Side-chain replacements in a nanobody against a rhodanese domain protein

The target, a rhodanese domain protein from Lachnoclostridium phytofermentans, possibly shown as just one domain, has this sequence: MYFEGVRLDEISRYIDRKDAIIVDLRKKEDYDKGHIPNAVSVPYTSSEELAEKVRYFKVIILYCYRGNLSMLAARDLSGIQGKVYHICGGIHAYPYRLER

The starting binder, a nanobody (VHH) of 125 residues, has this sequence: QVQLQESGGGLVQPGGSLRLSCAASGFLIYYAPMGWFRQAPGKEREFVAASDQIRDKTNYADSVKGRFTISTDNAKNTVYLQMNSLNSGDTAVYYCAAVVGNTRYVRDRGAYDYWGQGTQVTVSS

Computed backbone of the complex, before any changes:
């Protein structure tokens, strides 16, 4: 399985890419309070559920609160063709305006 | 090969209802934002409604909010527009459209890559 960390200043390249999906692994309640622009809420339960949501995207960017869960989720994700990244430092380190 | 086929247009009296259907092939509508647009004679094509299933979001133009409902049937790969309380301002050709992948600009016709042929809706007194 392939995955990398993505730097905070690189995230904007992916927000509006049609072939990319940004996935918020936090609780739905925290997503509703503010999330990275265009992110999808997929509170982490299993790699199988996550894989189904992201299966047809060429670039998948995972994040959580601080990065640990999203790194483990990226490592465990299988059965997809896209490139998997995670956001180093999670949403806690994200310094830009959030969406609701 | 992506195709969108609208159906369900017709003539209806003011206050009446119609349901438009858009059968999609060549892609799965679950993964693609789907939109409805309309064009009245002499006017530009305008946004009506959109469904983004991955984000569990729907969007409506202010002029149709509360009267129109967009919905989907993934098993039939079909998008619907239920139109209630129709008035003469709703008379137009209605187009189904799809985005190749993600966008947060579902209201912008420029975001949509595929379009159906359109179906005429006429509200007559």
């Amino acid at each position: 399985m392939y995955f990398e960390g993505v730097r905070l200043d690189e995230i904007s390249r992916y927000i509006d890419r049609k072939d990319a999906i940004i996935v918020d692994l936090r609780k739905k309640e925290d997503y509703d309070k503010g999330h990275i622009p265009n992110a999808v809420s997929v509170p982490y339960t299993s790699s199988e559920e996550l894989a189904e949501k992201v299966r047809y995207f060429k670039v998948i960017i995972l994040y959580c609160y601080r990065g640990n869960l999203s790194m483990l989720a990226a490592r465990d994700l299988s059965g997809i063709q896209g490139k998997v990244y995670h956001i180093c430092g999670g949403i806690h380190a994200y310094p830009y305006r959030l969406e609701r | 090969q992506v195709q969108l086929q609208e159906s369900g247009g017709g003539l209806v009296q003011p206050g009446g209802s119609l349901r438009l259907s858009c059968a999609a092939s060549g892609f799965l509508i679950y993964y693609a934002p789907m939109g409805w647009f309309r064009q009245a004679p002499g006017k530009e094509r305008e946004f009506v409604a959109a469904s983004d299933q991955i984000r569990d979001k729907t969007n409506y133009a202010d002029s149709v909010k509360g009267r129109f409902t967009i919905s989907t049937d993934n098993a039939k790969n079909t998008v619907y527009l239920q139109m209630n309380s129709l008035n003469s301002g709703d008379t137009a050709v209605y187009y189904c459209a799809a985005v190749v992948g993600n966008t947060r600009y579902v209201r912008d016709r420029g975001a949509y890559d595929y379009w159906g042929q359109g179906t005429q809706v006429t509200v007559s007194s």

The site on the target consists largely of loop residues: Asp16 to Lys18, Pro37 to Val40, Tyr56, Phe57, Glu99 and Arg100. Helices contribute Ile15, Tyr31, Glu52 and Lys53, and a strand contributes Ala20 and Ile21. Numbering runs sequentially along each chain and follows no antibody scheme.

All structures and binding effects described here are computed, and none is measured. Each step makes one replacement in the parent, the best design so far, and the replacement is carried forward only if it improves on that parent.

Step 1. D113L on the binder sends predicted binding far below that of the parent. Asp113, in CDR3, forms a salt bridge with target Lys18. Leucine is similar in size but uncharged, and the variant has no reliable docked position. The lysine probably needs a negative partner here.

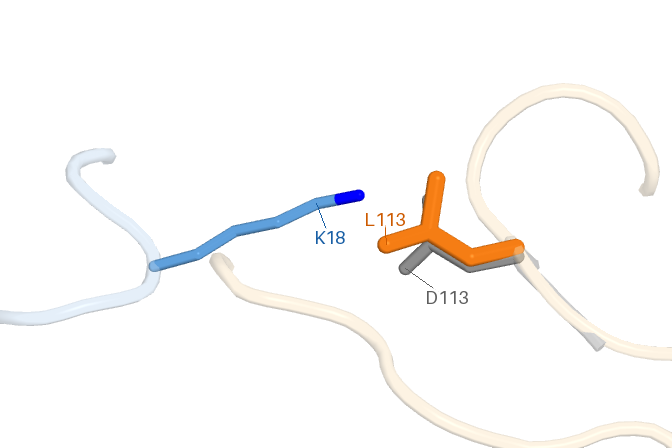
D113L beside target Lys18, with the variant laid onto the parent's pose; in the close-ups the old side chain is gray, the new one orange and target residues blue. Dashes in these pictures mark polar contacts in a single prediction; the text counts only contacts that most of the models share.

Step 2. T103R leaves the binder's modelled hold on the target much looser. Thr103, in CDR3, only grazes target Asn38, so the loss of that contact hardly explains why the complex becomes uncertain. Arginine may be too long for the space, or may bring unwelcome positive charge near target Lys18.

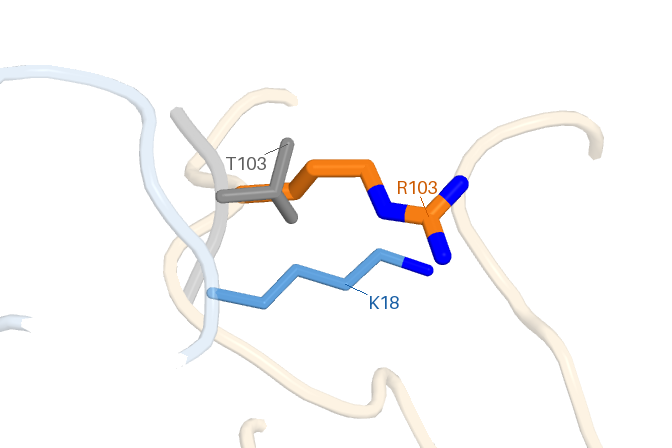
T103R, shown with target Lys18.

Step 3. Following R104A, predicted binding is reduced. Arg104, in CDR3, lies against target Ile15 and Asn38 and makes salt bridges with target Asp16 and Glu99. Alanine has neither the reach nor the charge for these interactions, which may be why no dependable arrangement of the two proteins emerges.

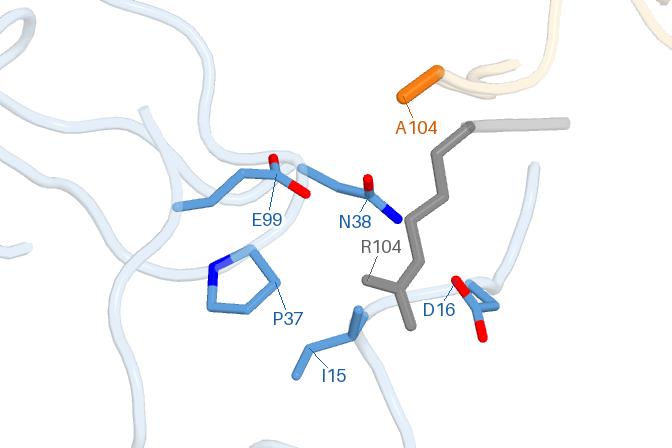
R104A, shown with target Ile15, Asp16, Pro37, Asn38 and Glu99.

Step 4. N102W brings a steep fall in predicted binding. Asn102, in CDR3, hydrogen-bonds backbone to backbone with target Lys18, donates a further hydrogen bond to the backbone of target Ala20, and rests against Lys18 and target Phe57. With tryptophan the binder cannot be placed with confidence. The large ring probably prevents the close approach that backbone pairing requires.

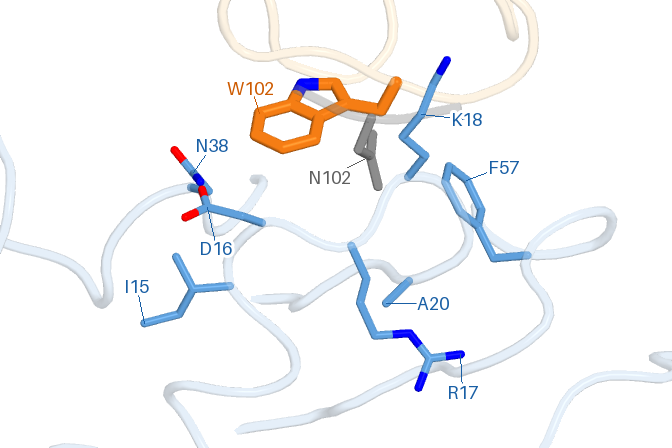
N102W, shown with target Ile15, Asp16, Arg17, Lys18, Ala20, Asn38 and Phe57.

Step 5. N102T leaves the predicted hold about as it is in the parent. Threonine keeps the backbone bond to target Lys18 and the packing against Lys18 and target Phe57. The bond to target Ala20 disappears, as does the contact of binder Arg104 with target Ile15, at no evident cost. A compact side chain that permits backbone pairing seems sufficient, but with no gain the parent keeps Asn102.

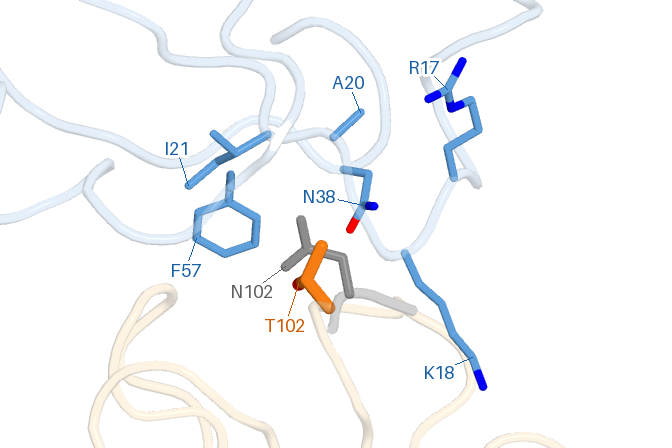
N102T, shown with target Arg17, Lys18, Ala20, Ile21, Asn38 and Phe57.

Step 6. After R104I, computed binding is greatly reduced, and the binder's position becomes uncertain. Isoleucine offers a hydrophobic surface that might suit target Ile15, but it cannot replace arginine's salt bridges to target Asp16 and Glu99. Since it fares even worse than alanine, its branched shape may be an added burden.

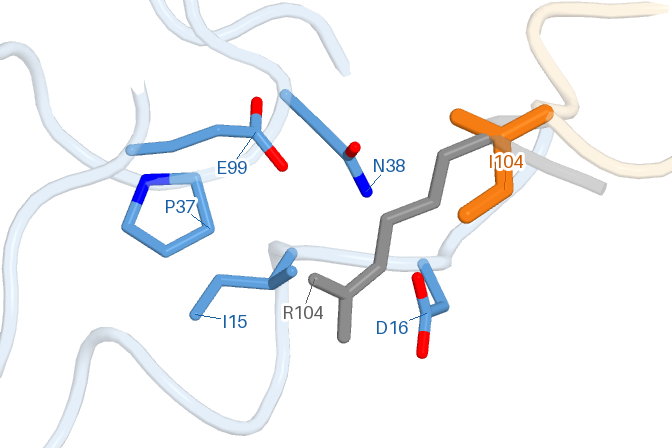
R104I, shown with target Ile15, Asp16, Pro37, Asn38 and Glu99.

Step 7. Y31E on the binder lowers predicted binding sharply. Binder Tyr31, in CDR1, hydrogen-bonds to the backbone of target Glu52 and lies against target Tyr56. The glutamate variant yields no trustworthy model of the complex. It removes the aromatic ring and puts a negative charge near the acidic Glu52, and both changes may contribute.

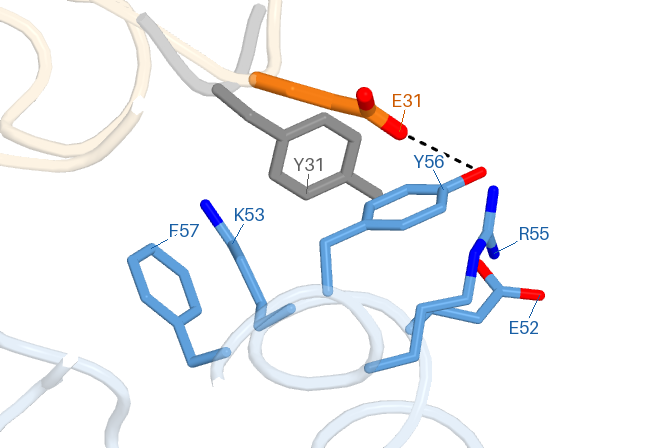
Binder Y31E, shown with target Glu52, Lys53, Arg55, Tyr56 and Phe57.

Step 8. Y30A leaves the modelled grip essentially unchanged. Tyr30, in CDR1, hydrogen-bonds to target Lys53, whereas alanine makes no lasting contact. Elsewhere, the backbone of binder Ile54 gains a hydrogen bond to Lys53, while binder Arg55 stops packing against target Asn38 and binder Arg104 against target Ile15. The tyrosine appears dispensable, perhaps because Lys53 finds another partner, though it stays in the parent.

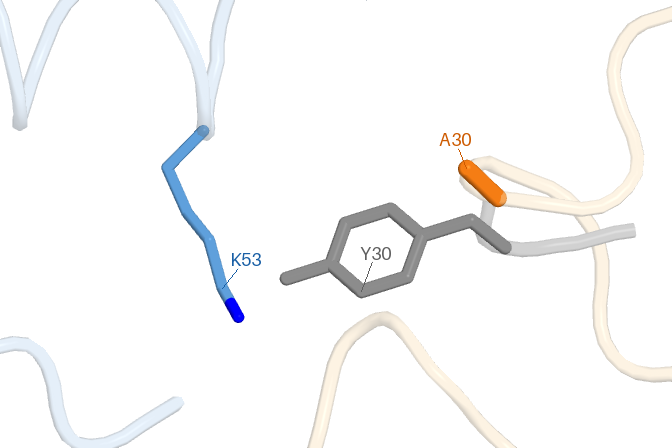
Y30A, shown with target Lys53.

Step 9. Following Y31L, expected binding is reduced, again without a well-defined complex. Leucine could in principle pack against target Tyr56, but it has no hydroxyl to reach the backbone of target Glu52. Its penalty is smaller than glutamate's, which suggests that hydrophobic bulk does part of the job while tyrosine's ring and hydroxyl together do it better.

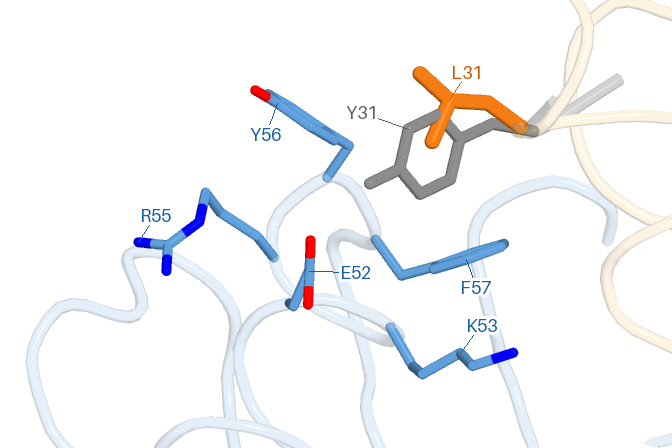
Binder Y31L, shown with target Glu52, Lys53, Arg55, Tyr56 and Phe57.

Step 10. Y105M drives predicted binding well below the parent's. Tyr105, in CDR3, rests against target Asp16, and the methionine variant has no convincing bound position. That modest contact does not readily account for so large a loss. The rigid ring may also support the loop that presents binder Arg104.

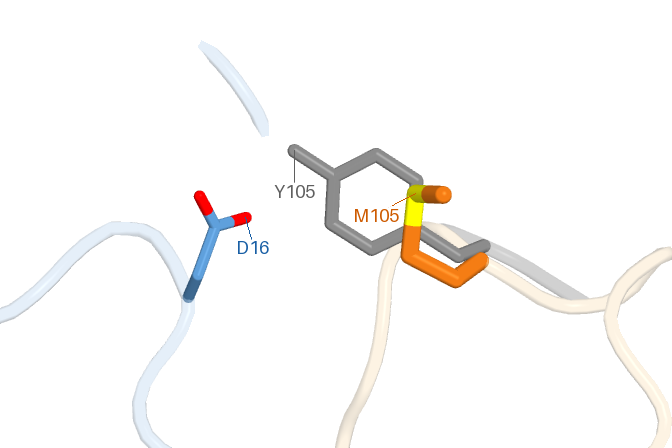
Y105M, shown with target Asp16.

Step 11. R55N leaves the binder's predicted hold far looser. Binder Arg55, in CDR2, hydrogen-bonds to both the backbone and the side chain of target Asn38 and packs against Asn38 and target Val40. Asparagine can also form hydrogen bonds, yet the docking becomes unreliable. It is probably too short to reach these partners or cover the valine.

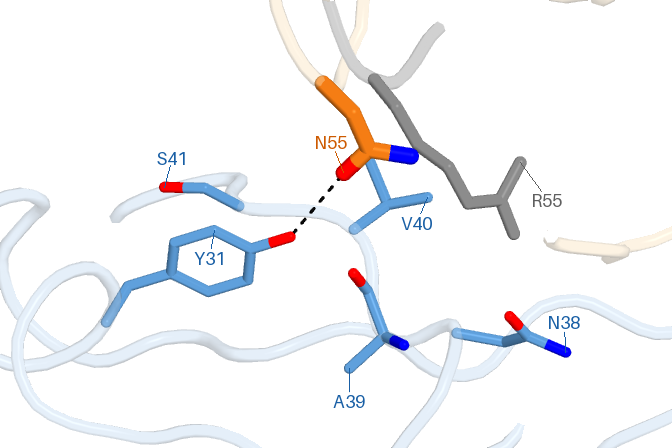
Binder R55N, shown with target Tyr31, Asn38, Ala39, Val40 and Ser41.

Step 12. With N102P, computed binding is severely reduced, and the binder finds no clear place on the target. Proline lacks a backbone NH and restricts the shape of the loop, either of which could disrupt the pairing with target Lys18 that asparagine and threonine both maintain. Small size alone appears insufficient here.

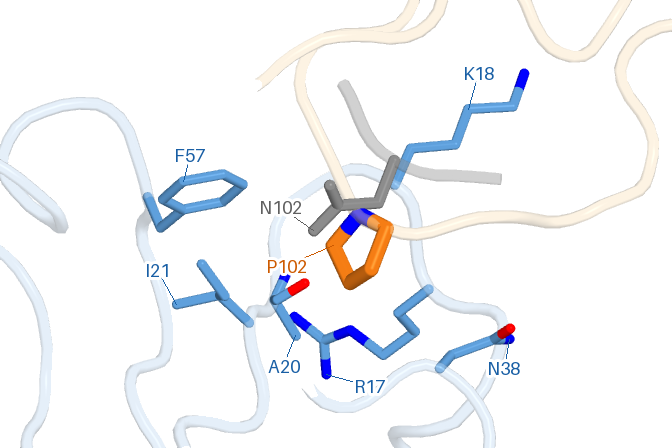
N102P, shown with target Arg17, Lys18, Ala20, Ile21, Asn38 and Phe57.

Step 13. K57H on the binder leaves predicted binding level with the parent's. Neither lysine nor histidine at this CDR2 position touches the target consistently, which fits the neutral result. Binder Arg104 again loses its packing against target Ile15 without apparent harm. The parent retains Lys57.

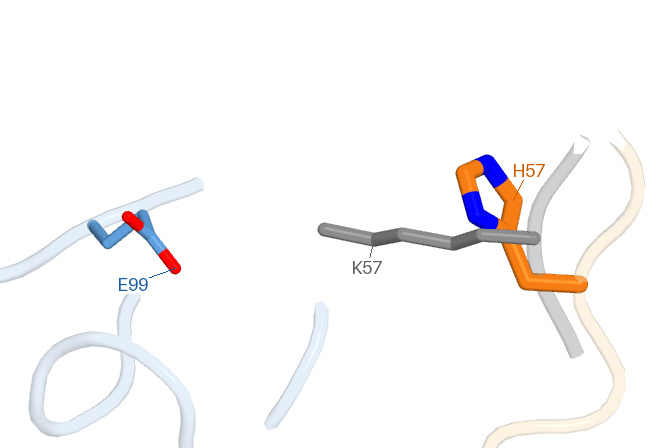
K57H, shown with target Glu99.

Step 14. I54R makes the modelled hold much looser. Ile54, in CDR2, packs against target Val40, in a hydrophobic patch that also includes target Ile21 and Phe57. The arginine variant cannot be docked with any certainty. A long, charged side chain is probably a poor match for this patch, especially with target Lys53 nearby.

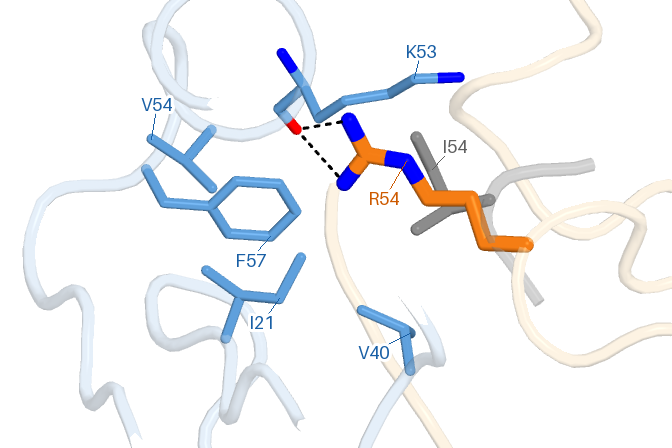
I54R, shown with target Ile21, Val40, Lys53, Val54 and Phe57.

Step 15. Following L28E, predicted binding is practically unaltered. Leu28, in CDR1, lies against target Tyr56. Glutamate instead hydrogen-bonds to that tyrosine and forms a salt bridge with target Arg55, while binder Ile54 gains contact with target Phe57. The new polar bonds may merely repay the lost packing and the cost of shedding water. The replacement is not kept.

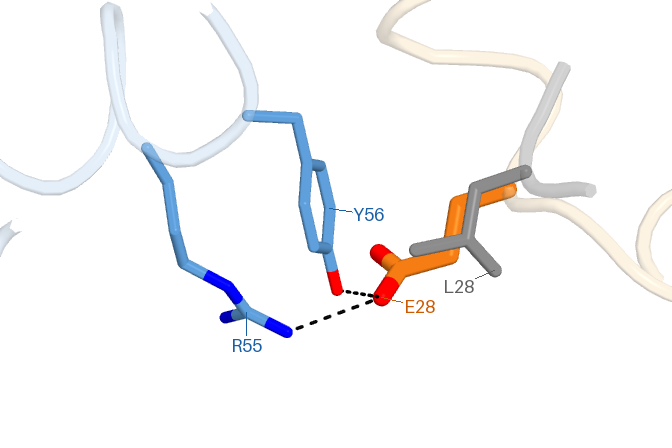
L28E, shown with target Arg55 and Tyr56.

Step 16. I54L on the binder raises predicted binding above the parent's. Leucine preserves the contact with target Val40 and also packs against target Phe57. It has the same volume as isoleucine but branches farther from the backbone, which probably lets it fit the hydrophobic patch better. This variant becomes the parent.

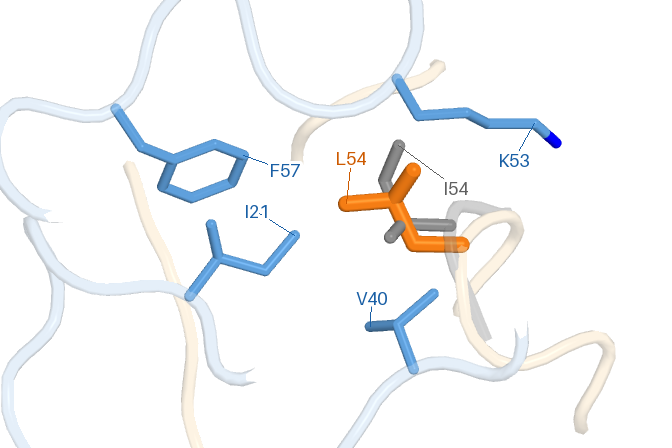
I54L, shown with target Ile21, Val40, Lys53 and Phe57.

Step 17. L54V leaves the predicted hold far looser than that of the new parent, with no settled binding position. Valine is shorter than leucine and, like isoleucine, branches close to the backbone. It probably cannot span target Val40 and Phe57, so reach seems to matter here as well as hydrophobicity. Leu54 stays.

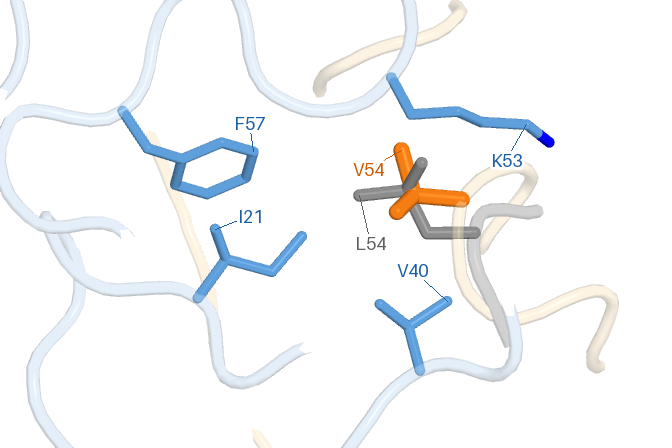
L54V, shown with target Ile21, Val40, Lys53 and Phe57.

Step 18. After R104K, expected binding is strongly reduced. In the current parent, Arg104 packs against target Ile15 and Asn38 and forms a salt bridge with target Asp16. Lysine preserves the charge, yet the complex is no longer modelled with confidence. Taken with the alanine and isoleucine results, this suggests a need for arginine's flat guanidinium group, which both packs and donates hydrogen bonds in several directions.

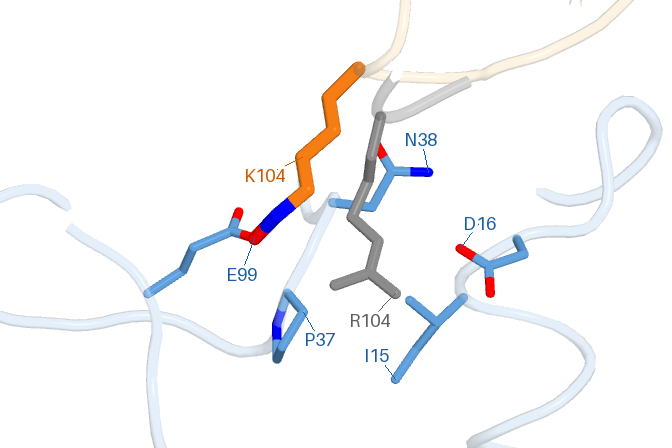
R104K, shown with target Ile15, Asp16, Pro37, Asn38 and Glu99.

Step 19. V100R on the binder lifts predicted binding above the parent's. Both valine and arginine at this CDR3 position make only glancing contact with target Lys18, so the contacts do not explain the gain. An effect on the loop's shape or its exposure to water is possible. The replacement is carried forward.

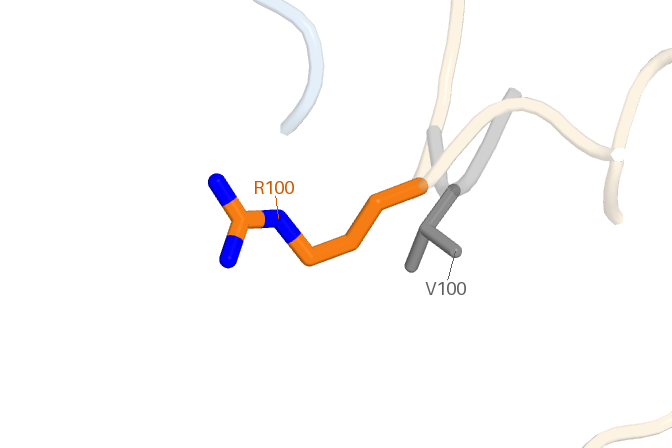
Binder V100R, with no target residue close enough to be drawn.

The best design overall combines I54L and V100R. Its predicted binding is far better than that of the starting design, although confidence in the modelled interface is only moderate.

Its sequence is: QVQLQESGGGLVQPGGSLRLSCAASGFLIYYAPMGWFRQAPGKEREFVAASDQLRDKTNYADSVKGRFTISTDNAKNTVYLQMNSLNSGDTAVYYCAAVRGNTRYVRDRGAYDYWGQGTQVTVSS

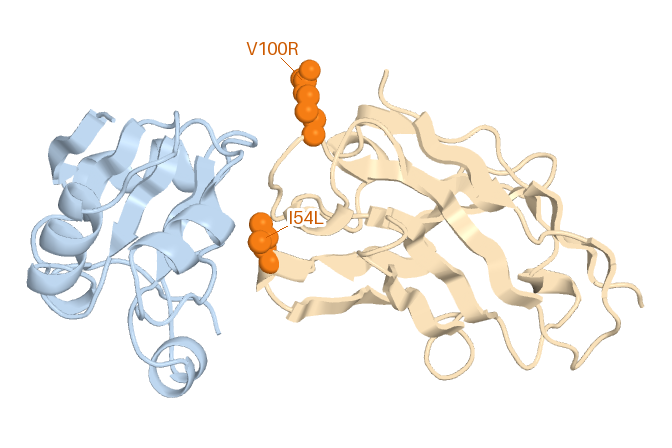
The whole final complex, with the target pale blue, the binder pale orange and the side chains that differ from the start as orange spheres.

The predictions favor a binder whose CDR3 gathers around target Lys18. Binder Asp113 supplies the opposite charge, Val99 packs against the lysine, and the backbones of Ala111 and residue 102 hydrogen-bond to it. Position 102 suits a compact residue capable of backbone pairing, such as asparagine or threonine. Next to it, the models favor retaining Thr103, Tyr105 and especially Arg104, which serves target Ile15, Asp16 and Asn38. Arginine is preferred to valine at binder position 100, for reasons that remain unclear.

In CDR2, the predictions favor leucine at 54 to cover target Val40 and Phe57, and arginine at 55 to reach target Asn38. In CDR1 they favor tyrosine at 31, with its ring against target Tyr56 and a hydrogen bond to the backbone of target Glu52. Binder positions 28, 30 and 57 each tolerate the alternative tried.

The changes to avoid, according to the predictions, are removing the acid at binder position 113, placing tryptophan or proline at 102 or arginine at 103, giving up the aromatic ring at 31 or 105, shortening the side chain at 55, and putting a charged or undersized residue at 54. Even a conservative exchange, such as lysine for Arg104, can carry a large predicted cost.